The binder covers a surface formed by helix and loop residues of a DUF357 domain-containing protein from Methanomicrobiales. This surface mixes aromatic rings, small polar and nonpolar side chains, and positively charged arginines.

Target sequence: MLEKVKVPPEVYRELVAINREIHYTTDYGQIIRKAEDNGYLHAAKWLEENEDLYRRGFARGFEPSS

Starting design, a 90-residue minibinder: SLLKDKAELEKIVKDLEKESKTMDEAYRLVKRVDEKAVRILMKYGLKEAEEVDELFIDLKQAIMDNKKEKVEKLKKKIREKIKEGIEKIN

Modelled complex:
């Protein structure tokens, strides 16, 4: 069973919004810039700190942690 | 209907035959089709649904890792598995 990447709920909601509006990208710097430009600042900070988890979540998906 | 569902899966197979110029294009293709393919196969109770779902996860990982040859190999595997599922829809 392939586990989704757990992220804080506020990050999750912003990542979902980013994926809906823009979609995720393989260009790690671009996704951070898009998050910042659209005011998704929890996601932007999380992305800056969690490149490996973003890369995993790109394939597996994300879910909110409690 | 059964015929509409088979036609949708056949369209997904055809879309997965197209070569993508970039990994972002490959990802957009996958996002457009992966949930629908799995959902249709699940509707008919086919074990291919789980197999295709796992292959799509592997494909997205290969896309993120920029493994062009693996991306095309996985697209081929997914097409073959979906075709096996189509043959079982009756």
């Amino acid at each position: 069973m392939l586990e989704k990447v757990k992220v804080p709920p506020e990050v999750y909601r912003e990542l979902v919004a980013i994926n809906r509006e823009i979609h995720y990208t393989t260009d790690y710097g671009q996704i951070i810039r898009k998050a910042e430009d659209n005011g998704y600042l929890h996601a932007a900070k999380w992305l800056e700190e969690n490149e490996d988890l973003y890369r995993r979540g790109f394939a597996r998906g994300f879910e909110p942690s409690s | 209907s059964l015929l509409k569902d088979k036609a949708e899966l056949e369209k997904i197979v055809k879309d997965l035959e197209k070569e993508s110029k970039t990994m972002d294009e490959a990802y957009r293709l996958v996002k457009r089709v992966d949930e629908k393919a799995v959902r249709i196969l699940m509707k008919y109770g086919l074990k291919e649904a789980e197999e295709v779902d796992e292959l799509f996860i592997d494909l997205k990982q290969a896309i993120m890792d920029n493994k062009k040859e693996k991306v095309e190999k996985l697209k081929k595997k997914i097409r073959e598995k979906i075709k096996e599922g189509i043959e079982k829809i009756n």

All structures and binding outcomes here come from computation, and none has been measured. Every substitution is in the binder, and each variant is built on, and compared with, the current lead, the best design up to that point.

## Variant 1

Does Gln61→Arg hurt binding?

Result: Yes, it weakens predicted binding. The binder's Gln61, in helix 3, rests against target Ala59. The variant cannot be placed reliably on the target, so its contacts are unknown, though repulsion from nearby target arginines is plausible. The starting design remains the lead.

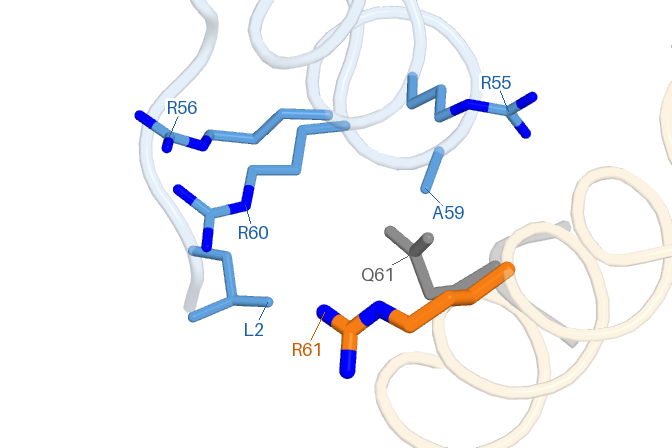
Gln61→Arg, with the old side chain in gray, the new one in orange, and target residues, including Arg55, Ala59 and Arg60, in blue. These views use one predicted model apiece and draw its polar contacts as dashes; the text goes by what most predictions agree on, which may be fewer bonds.

## Variant 2

What happens to binding with Lys31→Asn?

Result: It is predicted to improve. At this helix 2 position, lysine and asparagine both only graze target Asn19, and the binder's Asp24 loses its hydrogen bond to target Thr25. The contacts do not explain the gain. Asn31 is carried forward.

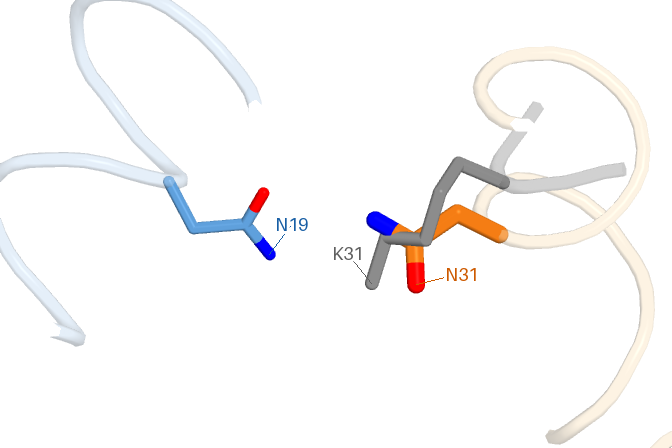
Lys31→Asn beside target Asn19.

## Variant 3

Relative to the current lead, would Asp24→Leu with Lys60→Leu be expected to raise or lower binding?

Result: Lower it, most likely. The binder's Asp24, in helix 2, lies against target Thr25 and hydrogen-bonds to the backbone of target Thr26. Leucine's side chain cannot form that bond and finds no lasting contact. In helix 3, binder Leu60 meets target Ala59 as lysine does. The lost polar anchor is a likely cause, but the substitutions come together and the binder also sits differently. Neither is kept.

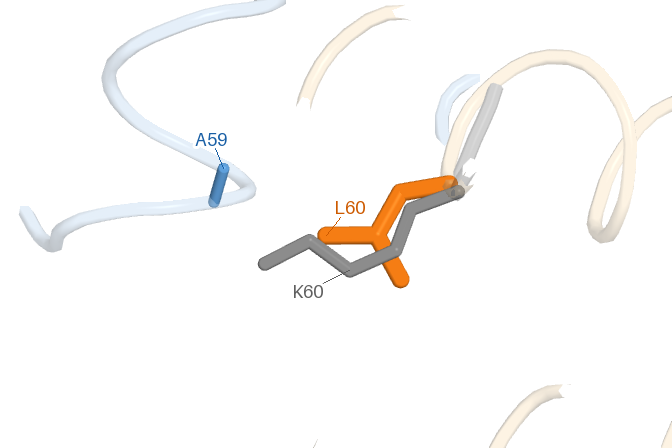
Lys60→Leu near target Ala59, with the old binder superimposed on the new pose.

## Variant 4

True or false: the Tyr27→His variant binds less tightly than the current lead.

Result: True, predicted binding is far weaker. The binder's Tyr27, in helix 2, nestles against target Tyr24 and Phe58. Histidine yields no dependable model of the complex, perhaps because its smaller, more polar ring covers this aromatic patch poorly. Tyrosine stays.

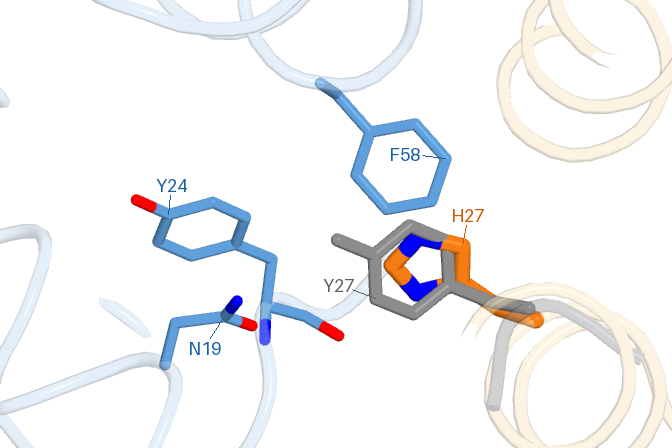
Tyr27→His with target Asn19, Tyr24 and Phe58.

## Variant 5

Does combining Asn31→Ser, Asp53→Glu and Ile57→Ala hurt binding?

Result: No, it is predicted to help. Binder Ser31 gives up the glancing contact with target Asn19. In helix 3, the longer Glu53 reaches target Leu2, which aspartate does not, and Ala57 sits against that leucine, whereas the lead's Ile57 leans on target Arg60. Elsewhere, binder Asp24 regains its hydrogen bond to target Thr25, and binder Asp65 forms a salt bridge with target Arg55. This comparison cannot divide the credit, and all three substitutions are carried forward.

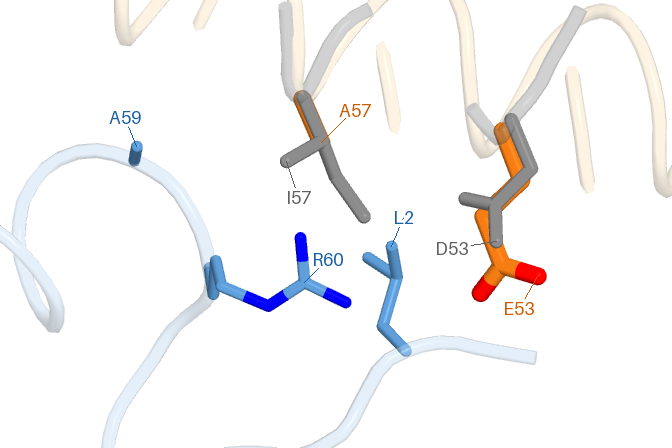
Ile57→Ala and Asp53→Glu with target Leu2, Ala59 and Arg60.

## Variant 6

What happens to binding if we make the reversal Ser31→Asn?

Result: Modelled binding gets weaker. Asparagine hydrogen-bonds to target Asn19, where serine has no stable partner, but the salt bridge between binder Asp65 and target Arg55 disappears. A new hydrogen bond may not repay what it disturbs elsewhere. Serine, now tested on its own, is retained.

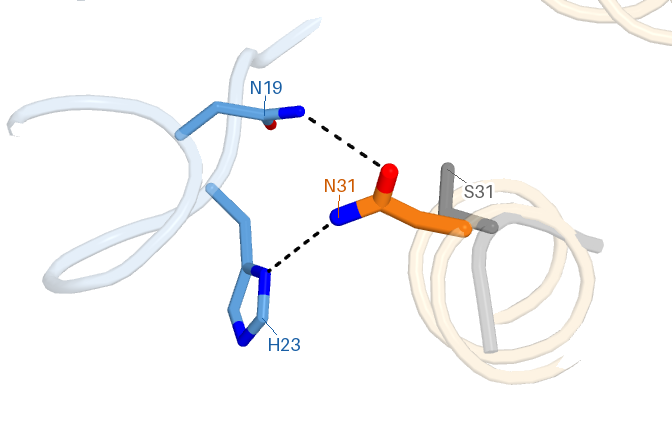
Ser31→Asn near target Asn19 and His23.

## Variant 7

Would Tyr27→Ile with Glu54→Trp be expected to raise or lower binding relative to the current lead?

Result: Lower it, and by a wide margin. In the lead, binder Tyr27 contacts target Tyr24 and Phe58 and hydrogen-bonds to the latter's backbone, while Glu54, in helix 3, brushes target Met1 and Leu2. The variant's placement is uncertain. Isoleucine lacks both the ring and the hydroxyl, which could explain the loss, but the bulky tryptophan may contribute. Both are discarded.

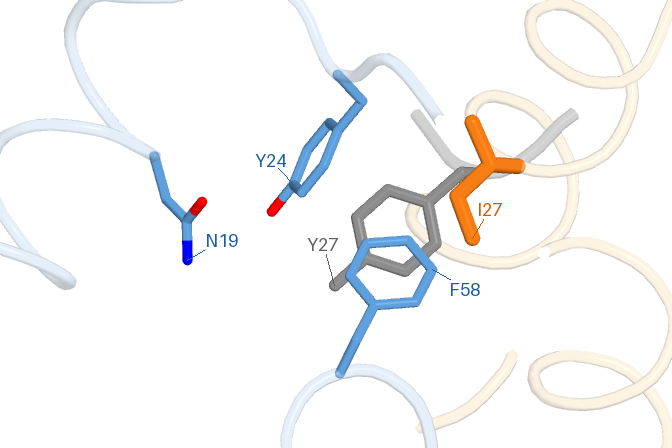
Tyr27→Ile with target Asn19, Tyr24 and Phe58.

## Variant 8

True or false: the variant with Asp15→Glu and Ser20→Pro binds less tightly than the current lead.

Result: False, it is predicted to bind more tightly. Binder position 15 is in helix 1 and position 20 in a loop, and neither engages the target before or after, so their contacts offer no explanation. Glutamate suits helices better than aspartate does, and proline stiffens loops, so either might steady the binder's fold. Both join the lead.

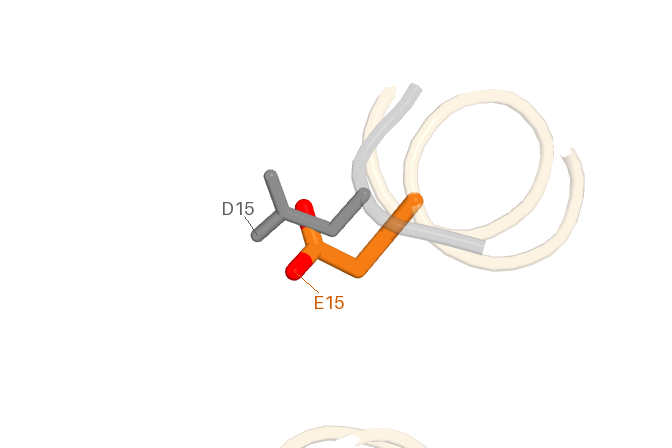
Asp15→Glu, with no target residue near enough to draw.

## Variant 9

Does Asp24→Tyr together with Gln61→Leu hurt binding?

Result: Yes, computed binding falls sharply. The binder's Asp24 hydrogen-bonds to target Thr25 and Thr26, whereas the replacement tyrosine lies against target His23 and Tyr24. Binder Leu61 keeps the contact with target Ala59 and adds target Arg55.

New packing also appears on target Met1 and Phe58, but binder Tyr27 leaves target Tyr24, binder Arg28 leaves target His23, and binder Glu54 loses the salt bridge it now makes with target Arg60 in the lead. Extra packing seems a poor trade for these interactions, although neither substitution can be blamed alone. The lead is unchanged.

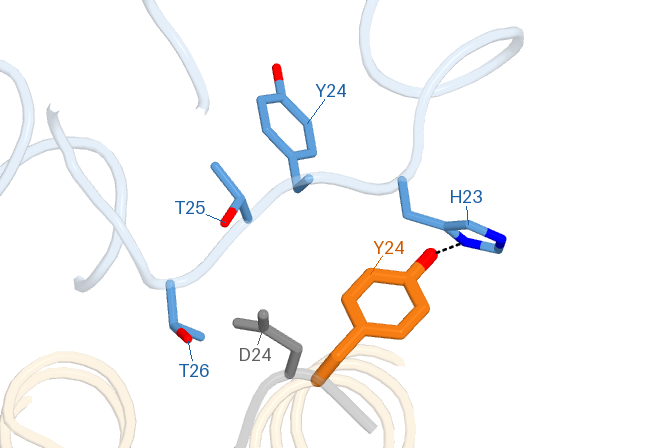
Asp24→Tyr with target His23, Tyr24, Thr25 and Thr26.

## Variant 10

What happens to binding with Lys60→Arg, Ile63→Leu and Met64→Val?

Result: It is predicted to get much weaker. Along the lead's helix 3, Lys60 touches target Ala59, Ile63 touches target Phe58, and Met64 fits among target Thr26, Tyr54, Arg55 and Phe58. No trustworthy arrangement emerges for the variant. Short, branched valine may fail to fill methionine's space, but its effect cannot be separated from the others. None is adopted.

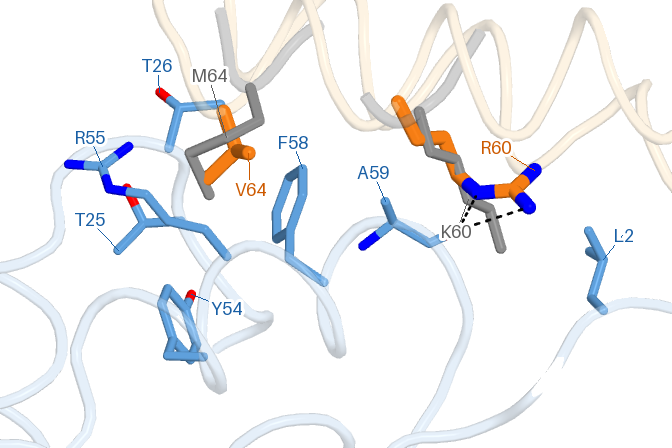
Met64→Val and Lys60→Arg with target residues including Thr26, Tyr54, Arg55, Phe58 and Ala59.

## Variant 11

Compared with the current lead, should we expect Tyr27→Lys with Met64→Trp to raise or lower binding?

Result: Lower it greatly, according to the prediction. The binder's Tyr27 and Met64 both press on target Phe58, and with both replaced the model cannot settle on a bound position. Lysine would bring a charge to an aromatic patch, and tryptophan needs more room than methionine. Either could be responsible, and neither is kept.

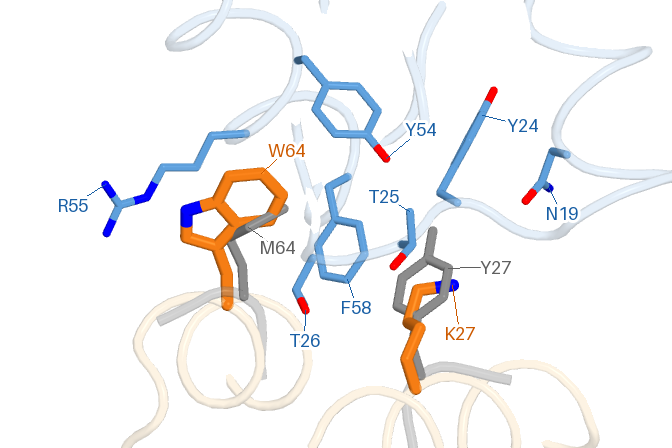
Met64→Trp and Tyr27→Lys with target residues including Tyr24, Thr26, Tyr54 and Phe58.

## Variant 12

True or false: the Ala26→Leu variant binds less tightly than the current lead.

Result: False, modelled binding is tighter. Neither side chain at this helix 2 position holds a contact with the target. However, binder Asp24 now also packs against target Thr26, and binder Glu50 hydrogen-bonds to the backbone of target Met1. Leucine may act indirectly, by adjusting how the binder's helices fit together. It is carried forward.

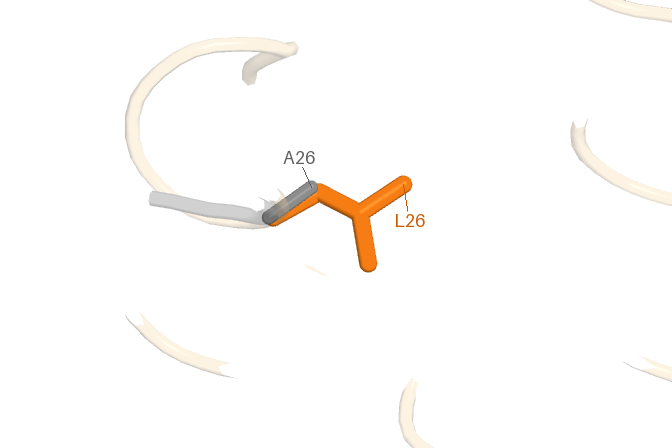
Ala26→Leu, with no target residue within drawing range.

## Variant 13

Does Glu54→Asp hurt binding?

Result: Yes, the predicted loss is large. The binder's Glu54 forms a salt bridge with target Arg60, whereas aspartate only skims target Met1 and Leu2. Binder Glu50, Glu53 and Ala57 also lose their contacts with target Met1, Leu2 and Arg60, respectively. Aspartate has the same charge but is one methylene shorter, so reach appears to matter. Glutamate stays.

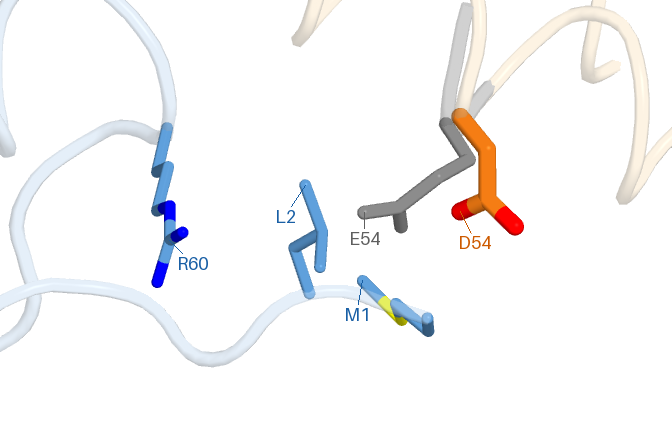
Glu54→Asp with target Met1, Leu2 and Arg60.

## Variant 14

What happens to binding if we go with Met64→Trp alone?

Result: Computed binding gets far weaker. Tryptophan meets the same target residues as methionine: Thr26, Tyr54, Arg55 and Phe58. Binder Gln61 gains packing and a backbone hydrogen bond at target Arg55, while binder Asp24 stops packing against target Thr26. These changes hardly explain so large a drop, though the fused rings may be too wide for the site. The lead keeps methionine.

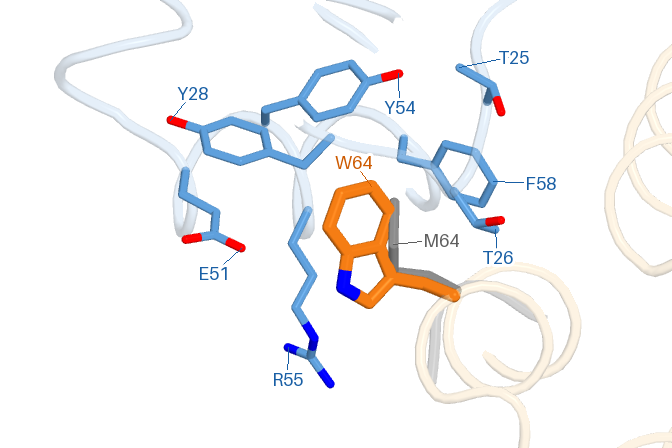
Met64→Trp among target residues including Thr26, Tyr54, Arg55 and Phe58.

## Variant 15

Relative to the current lead, would Ala57→Ile be expected to raise or lower binding?

Result: Lower it, most likely. Binder Ala57 touches target Leu2 and Arg60, while isoleucine touches target Leu2 and Ala59. The salt bridge from binder Glu54 to target Arg60 is lost, along with the contacts of binder Glu50 and Glu53 with target Met1 and Leu2. A small side chain probably lets these neighbors approach the target. Alanine is retained.

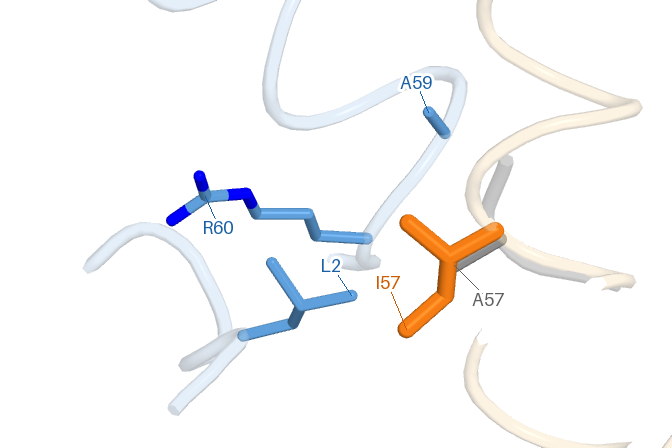
Ala57→Ile with target Leu2, Ala59 and Arg60.

## Variant 16

True or false: the variant with Asp58→Glu and Asp65→Asn binds less tightly than the current lead.

Result: True, it is predicted to bind much less tightly. In the binder's helix 3, Asp58 grazes target Arg60 and Asp65 forms a salt bridge with target Arg55, but neither replacement holds a target contact. Binder Glu54 also loses its bridge to target Arg60, and binder Glu50 its hydrogen bond to target Met1. Losing the charge pairing is a plausible cause, though neither substitution is tested alone. Both are dropped.

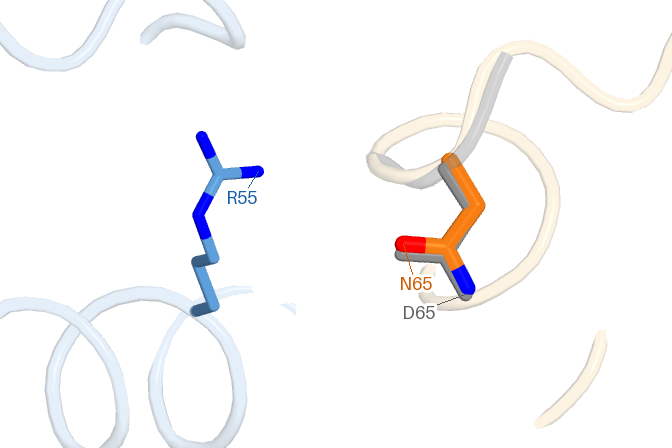
Asp65→Asn beside target Arg55.

## Variant 17

Does Met64→Tyr hurt binding?

Result: No, predicted binding improves. Tyrosine keeps the contacts with target Thr26, Tyr54, Arg55 and Phe58. Binder Gln61 now lies against target Arg55 and hydrogen-bonds to its backbone, while binder Glu50 loses its bond to target Met1. Tryptophan produces the same Gln61 gains, so they cannot be the whole explanation. A single ring may fill this site better than methionine does, without tryptophan's width. Tyrosine is kept.

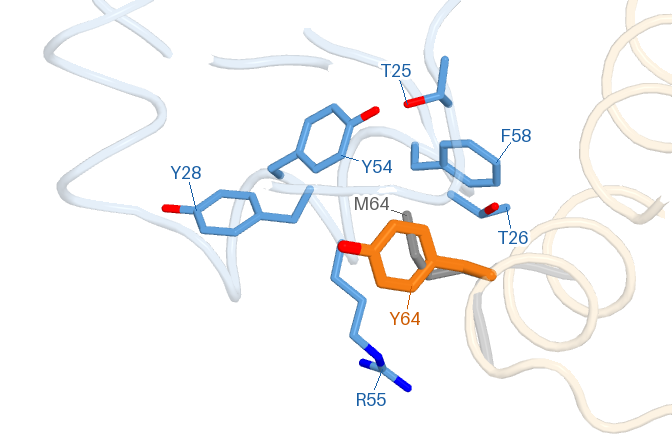
Met64→Tyr among target residues including Thr26, Tyr54, Arg55 and Phe58.

## The final design

Variant 17 is the best overall, with a confidently modelled interface and far better predicted binding than the starting design. It carries Asp15→Glu, Ser20→Pro, Ala26→Leu, Lys31→Ser, Asp53→Glu, Ile57→Ala and Met64→Tyr.

Final sequence: SLLKDKAELEKIVKELEKEPKTMDELYRLVSRVDEKAVRILMKYGLKEAEEVEELFADLKQAIYDNKKEKVEKLKKKIREKIKEGIEKIN

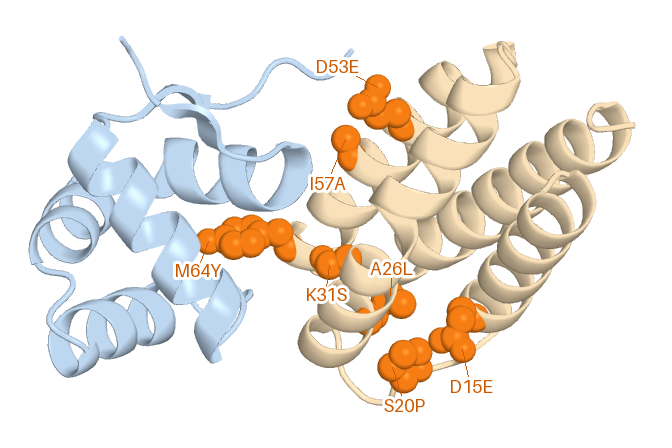
The whole final complex, with the target in pale blue, the binder in pale orange, and side chains that differ from the start as orange spheres.

## What this target wants from a binder

The predictions favor tyrosines at binder positions 27 and 64, both against target Phe58. The first also contacts target Tyr24 and bonds to the Phe58 backbone, and the second fits among target Thr26, Tyr54 and Arg55. Binder Arg28, Glu53, Lys60 and Ile63 add packing, although no variant isolates their contributions.

Around these rings, the favored designs place polar side chains precisely. Binder Asp24 hydrogen-bonds to target Thr26, binder Gln61 bonds to the backbone of target Arg55, and binder Glu54 and Asp65 pair with target Arg60 and Arg55, respectively. The evidence for positions 24 and 65 comes only from combined substitutions. Small residues are preferred at binder positions 31 (serine) and 57 (alanine). Away from the interface, binder Leu26 and the pair Glu15 and Pro20 also improve predicted binding.

The predictions argue against histidine at binder position 27, the shorter aspartate at 54, bulkier isoleucine at 57, arginine at 61 and tryptophan at 64. They also caution against gaining a contact at the expense of the salt bridges to the target's arginines.